The target was acyl-coenzyme A thioesterase THEM4 from a candidate division WOR-3 bacterium.

Target sequence: MSSSNKLDLQDKDTCFVCGRSNPSGLRLPIVADDQGAHFEYVIPEHYQGWHGIAHGGIVATLLDELMAWSTKTRGYSTVTAEMNVRFRKPVPVGRKIYGQGWITAEQGRLVLAASRLTDPAGTVLAEATGKLWKVSERH

Starting minibinder sequence: MDEGFEDYTVRIIADGEDTAIIELLAENPPPRTPEARERALRQWAEFVRRLFGRRVRARWLSENTIEVTVED

Structure prediction before any mutation:
């Protein structure tokens, strides 16, 4: 990391997944509203794990971010305690996919959430459920 | 592309702020060749690095479980 990034560790715009100012990040165009989070995105080809297929780690990253962003309009931040990812079909690199995330339940500090990635036809490629803990400060 | 792809499940459990456990579950058998196992370590280390925002190392705990820990 160059010296030009010394402020970026605490800045949300330099967040790896969603930061607009982090040149090493995914620059995910994620949007939150009252129903949760969503995006459309083309995974860069260098994230392929197998010919044309995004590797599982980047897929899990997208699904986790959708869950975290689904809480943006609720006035708190979260940390992920647990998630389960089901990989149903190959998630392509280099082609448009869609992401959606939403809260399924809140109970005290515990937030249950879900997310999914779909292709343009609406076919579910991968999906996740998660247990998130509310934290008291914003990032 | 869809031919030969078998769906599978992965469970990720964050154990504090410096350790994550990755379980490769159900439907797909865990990777068995040294090359496939090394690829899995790199994949899940990179996921956890993004999750924690810190440098990490990964190792297999069993046939289907990876431990990823933060390095300073």

Every structure and effect on binding reported here was computed, not measured.

The first design made the swaps Y8R/I12V/W44A in the starting binder. On its first strand, Y8 and I12 had packed against target F87 and M83, respectively, and formed backbone hydrogen bonds with them. W44, on its first helix, had covered target G56, G57, A60 and F87. Predicted affinity fell sharply, and no reliable binding arrangement emerged. Losing the large tryptophan ring probably left a cavity, although the strand swaps may also have contributed.

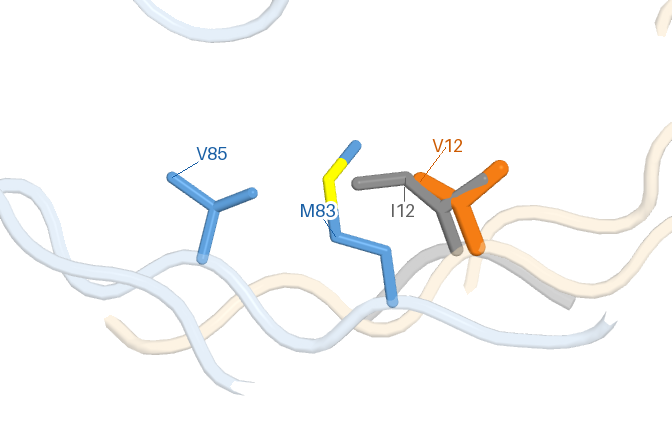
Binder swap I12V beside target M83 and V85, with the old side chain in gray, the new one in orange and target residues in blue. Dashes in these pictures mark polar contacts in a single prediction; the description keeps to bonds found in a majority of the models.

G4D/E17V/D72N changed three binder loop residues that had no stable contact with the target. Grafting these swaps onto the current lead, still the starting binder, loosened its predicted grip. The new residues made no lasting contacts either, but binder A14 lost its packing against target A81. An indirect disturbance of the strand's end was one possible cause.

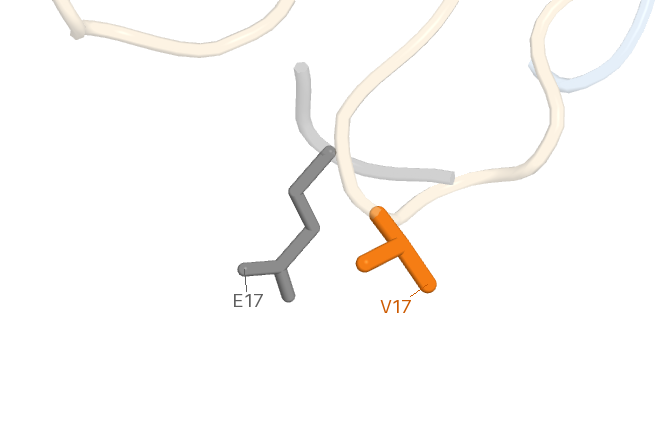
Binder swap E17V, with no target residue near enough to draw.

Y8F/R11F/I12L altered the binder's first strand, where Y8 and I12 had paired with target F87 and M83, and R11 had formed a salt bridge with target E82 and leaned on N84. With these swaps, the binder was predicted to hold the target far less firmly, and its placement became uncertain. Phenylalanine could not replace the salt bridge, and leucine favors strands less than isoleucine does, so either may have hurt.

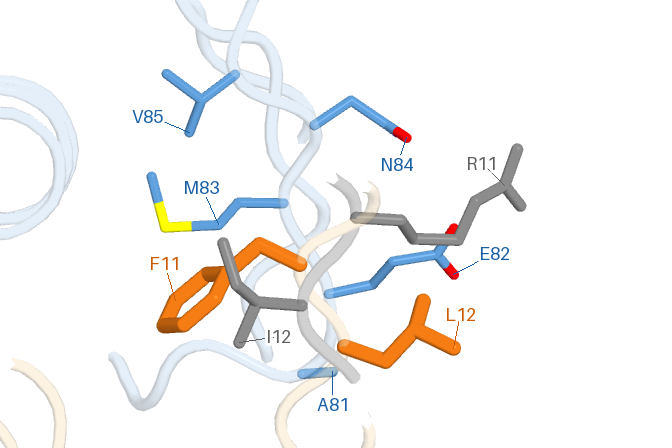
Binder swaps I12L and R11F, overlaid on the earlier pose, beside target residues A81 to V85.

R11M/A14F replaced binder R11, the partner of target E82 and N84, and A14, which had packed against target A81 and bonded to its backbone. Computed affinity dropped steeply, with no dependable model of the complex. The loss of charge, crowding by a ring in place of a methyl group, or both could have been responsible.

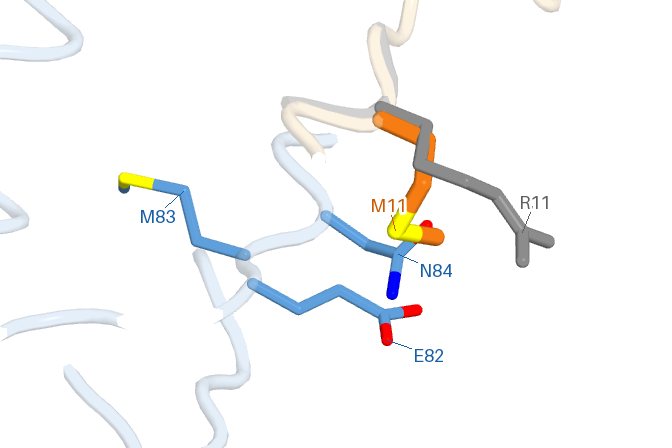
Binder swap R11M, overlaid on the earlier pose, beside target E82, M83 and N84.

I12A/F47L changed binder I12, which had rested on target M83, and helix residue F47, which had lain across target G57, A60 and T61. Adding the pair to the current lead greatly weakened its modelled grip and left the binding mode unresolved. Both swaps removed nonpolar bulk, probably leaving the space between the proteins underfilled.

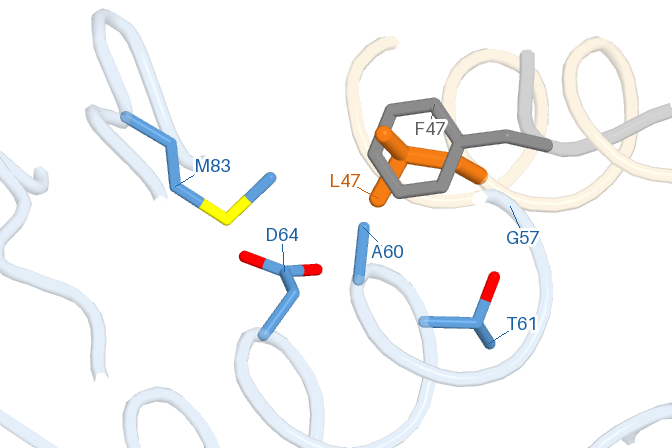
Binder swap F47L among target G57, A60, T61, D64 and M83.

D15E/A26G involved binder D15, on the first strand, and A26, in a loop, neither in steady contact with the target. With these swaps, the binder was expected to hold the target more firmly, and it became the current lead. E15 and G26 also lacked stable contacts, but binder R50 gained a hydrogen bond to target Y47. The benefit appeared indirect and could not be assigned to either swap.

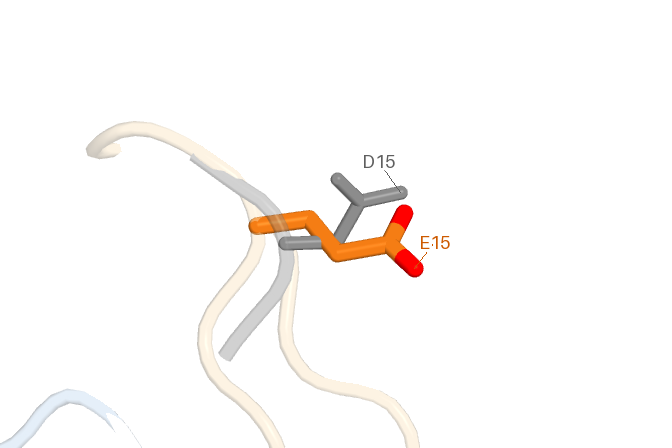
Binder swap D15E, with no target residue within drawing range.

Y8V/F47S replaced two binder aromatics: Y8, paired with target F87, and F47, which in the current lead touched target G57, A60, T61 and M83. Predicted affinity was much lower, and the binder could not be placed reliably. Valine suits a strand, but neither it nor the small, polar serine was likely to cover the surface that a ring had covered.

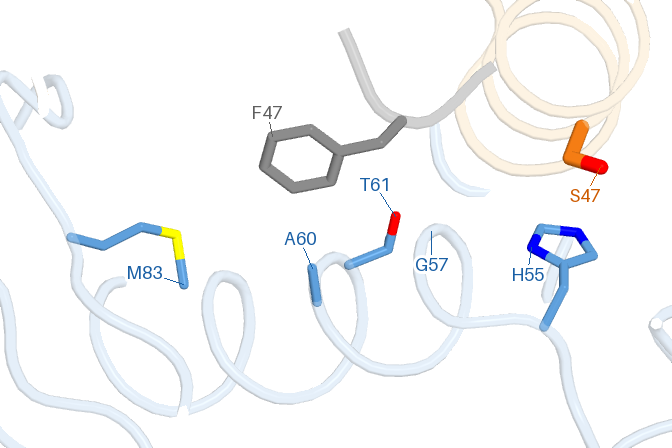
Binder swap F47S, overlaid on the earlier pose, near target H55, G57, A60, T61 and M83.

G4D/L51K/D72N combined swaps at two binder loop positions lacking stable contacts with one at helix residue L51, which had only grazed target D64 and T80. Grafting them onto the current lead improved its predicted grip, and all three were carried forward. K51 packed against target D64 and formed a salt bridge with it, while binder D7 and R50 gained packing against target R86 and F16, respectively. The new charge pair was the likeliest explanation, particularly as both loop swaps had appeared in an earlier, poorer design, but L51K was not tested alone.

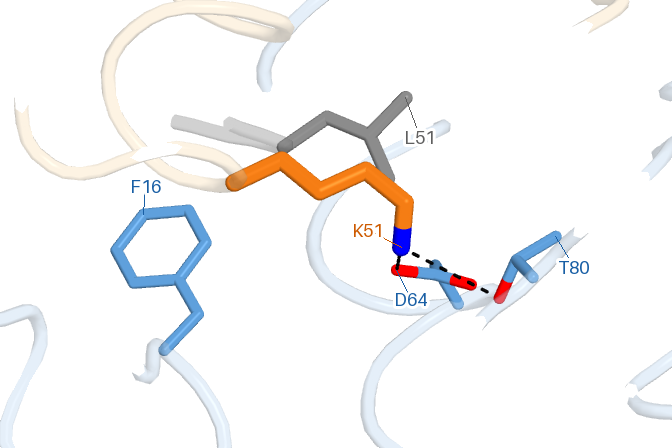
Binder swap L51K beside target F16, D64 and T80.

I12K/G16Q/E17L changed binder I12, the partner of target M83, and two residues in the following loop. G16 had made no lasting contact, and E17 had brushed target L7 and L9. With these swaps, the modelled binder held the target far less firmly and had no well-defined position. Placing a charged lysine in the nonpolar site beside M83 was a plausible cause, though losing the flexible glycine could also have strained the loop.

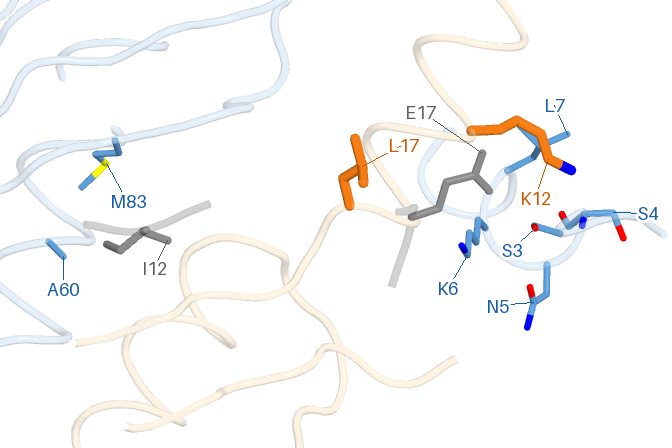
Binder swaps I12K and E17L, overlaid on the earlier pose, with target residues S3 to L7, A60 and M83.

F5L/F52L replaced binder loop residue F5, which had lain against target F87, R88, K89 and P90, and helix residue F52, which had touched target L9. Computed affinity rose, making this design the current lead. The binder shifted, and L5 kept target P90 while reaching W50 and I53. L52 had no stable contact, and binder D7 lost its packing against target R86 but kept the salt bridge. Leucine may have fitted the nonpolar patch between target loops better, although the two swaps were not separated.

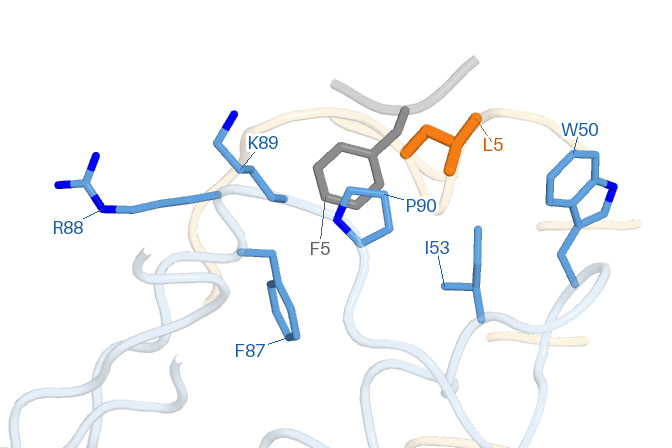
Binder swap F5L among target W50, I53, F87, R88, K89 and P90.

I13T/T19S/F47Y changed binder I13, which had packed against target E82, T19, which had no steady partner, and F47, which had covered target G57, A60 and T61. Introducing them into the current lead loosened its predicted grip. Binder Y47 kept those helix contacts, reached target M83 and hydrogen-bonded to D64, but T13 only skimmed target A81 and E82. Binder R11 lost its salt bridge to target E82, and I12 its packing against target M83. These strand losses apparently outweighed the added hydrogen bond.

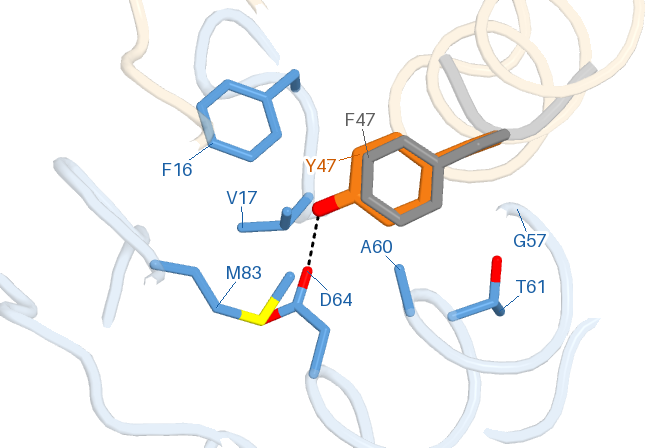
Binder swap F47Y with target F16, V17, G57, A60, T61, D64 and M83.

L5R/D7Y/Y8F altered binder L5, seated on target W50, I53 and P90, along with D7, salt-bridged to target R86, and Y8, paired with target F87. With these swaps, the binder was predicted to hold the target less firmly. In a shifted pose, R5 and Y7 made only glancing contact with target R88 and F87, respectively, whereas F8 preserved the tyrosine's interactions. This pointed to the lost nonpolar packing and salt bridge as the likelier causes.

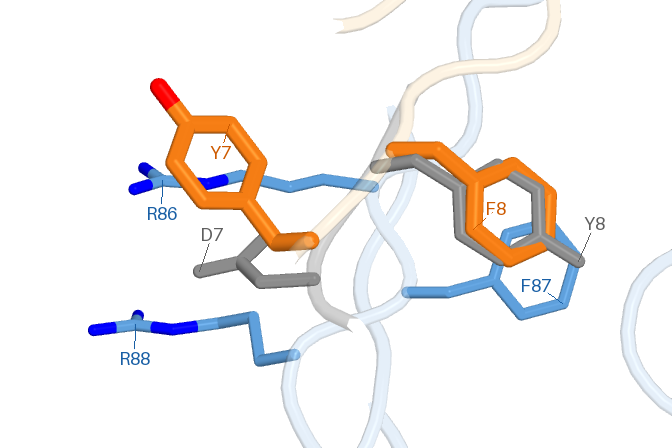
Binder swaps Y8F and D7Y beside target R86, F87 and R88.

A20L/K51Y replaced binder A20, a second-strand residue without stable contacts, and K51, the salt-bridge partner of target D64. Expected affinity declined sharply. The binder moved, with L20 meeting target F16, and Y51 packing against target P23 and making a backbone hydrogen bond to N22. Binder A14 no longer packed against target A81, nor W44 against G56 and A60. The new contacts seemed a poor exchange for the charge pair and the original packing.

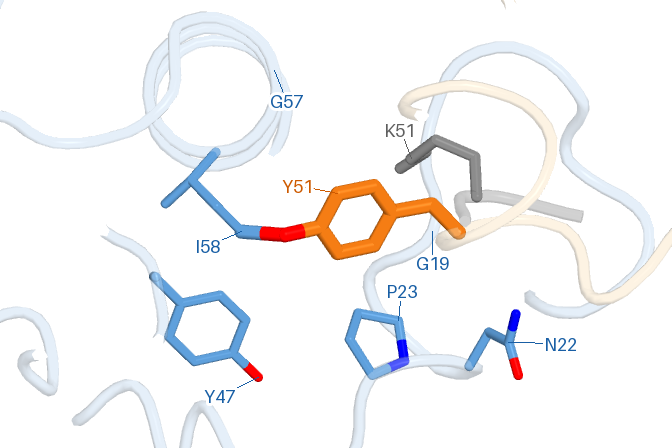
Binder swap K51Y, with the old binder overlaid on the new pose, near target G19, N22, P23, Y47, G57 and I58.

K51L/V68K restored leucine in place of the binder lysine paired with target D64 and changed V68, a fourth-strand residue with no steady contact. Grafting both onto the current lead greatly reduced its computed grip. In a displaced pose, L51 lay against target L26, R27 and L28, bonding to the R27 backbone, and K68 grazed target G57. Binder A40 gained packing against target H55, and Q43 hydrogen-bonded to H55 and the H46 backbone. However, binder R11 lost packing against target N84, and W44 against G56 and A60. As in the preceding design, removing K51 may have released an anchor for the helix.

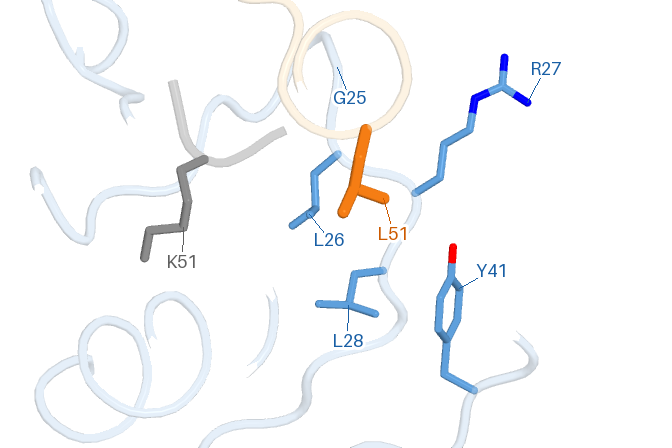
Binder swap K51L, with the old binder overlaid on the new pose, near target G25, L26, R27, L28 and Y41.

L25I/F47L/L52I changed binder L25, which had lightly touched target N84, F47, which had covered target G57, A60 and T61, and L52, which had no lasting partner. With these swaps, the binder was expected to hold the target much less firmly, and no trustworthy pose was found. Every design lacking a ring at position 47 had fared similarly, suggesting that this surface favored a broad, flat side chain, though other swaps were always present.

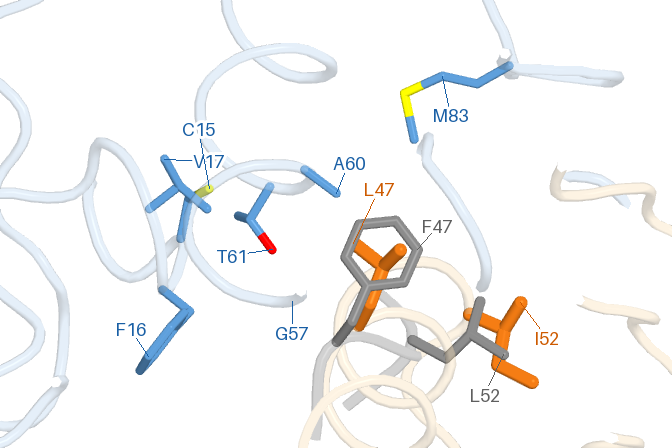
Binder swaps F47L and L52I with target C15, F16, V17, G57, A60, T61 and M83.

Y8M/E17W replaced binder Y8, paired with target F87, and loop residue E17, which had no stable contact in the current lead. Predicted affinity went down by a wide margin. Yet M8 kept both the backbone hydrogen bond and the packing with F87, and W17 gained contact with target K6. The contacts did not explain the drop, although methionine may have been a poor substitute for ring-to-ring packing.

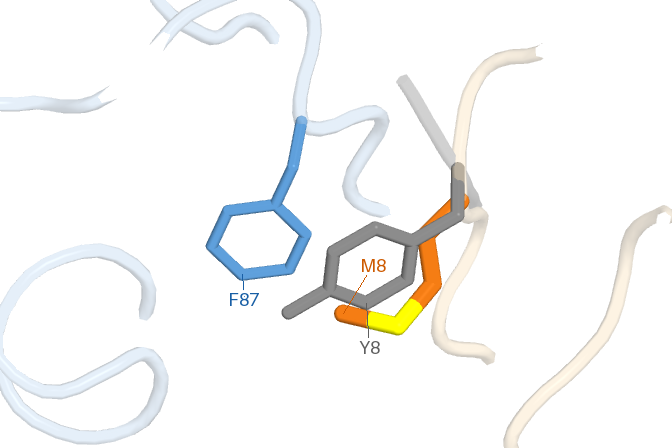
Binder swap Y8M beside target F87.

D7E/F47Y lengthened binder D7, the partner of target R86, and added a hydroxyl to F47, which had rested on target G57, A60 and T61. Placing both in the current lead weakened its modelled grip. The pose shifted, and E7 packed and formed a salt bridge with target R88 instead. Binder Y47 again added contact with target M83 and a hydrogen bond to D64, and binder I12 again lost its packing against M83. That recurrence suggested that tyrosine competed with I12 for the methionine.

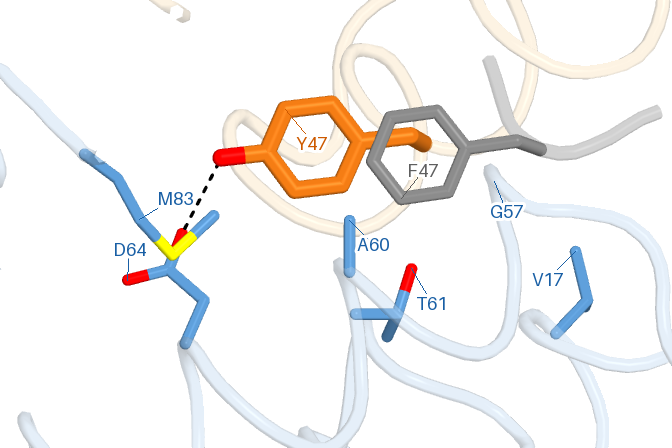
Binder swap F47Y among target V17, G57, A60, T61, D64 and M83.

The best design overall carried G4D/F5L/D15E/A26G/L51K/F52L/D72N. It was predicted to bind far better than the starting binder, and its interface was modelled with confidence.

Final sequence: MDEDLEDYTVRIIAEGEDTAIIELLGENPPPRTPEARERALRQWAEFVRRKLGRRVRARWLSENTIEVTVEN

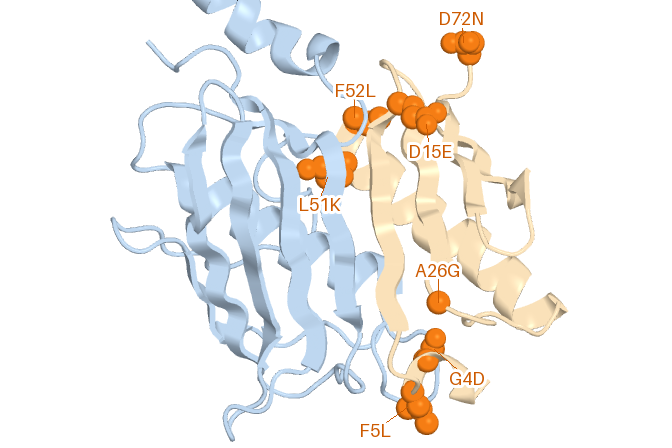
The whole final complex, with the target in pale blue, the binder in pale orange and side chains that differ from the start as orange spheres.

The predictions favored a binder strand that paired through the backbones of Y8, V10, I12 and A14 with target F87, V85, M83 and A81. Its preferred side chains were an aromatic at position 8, isoleucine at 12 and a small residue at 14, with I13 packed against target E82. On the binder helix, the rings of W44 and F47 covered the small residues of the target helix from G56 to T61, while Q43 met target H55. Around this core, binder D7, R11 and K51 complemented the charges of target R86, E82 and D64, and the nonpolar L5 lay against target W50, I53 and P90.

Because swaps were always made in groups, these preferences remained inferences. The predictions disfavored designs that shrank W44 or F47, removed the ring at position 8, put a charge at 5 or 12, enlarged A14, or gave up any of those salt bridges. Added contacts, such as those of a tyrosine at binder position 47, brought no predicted benefit when they came with the loss of packing in the core.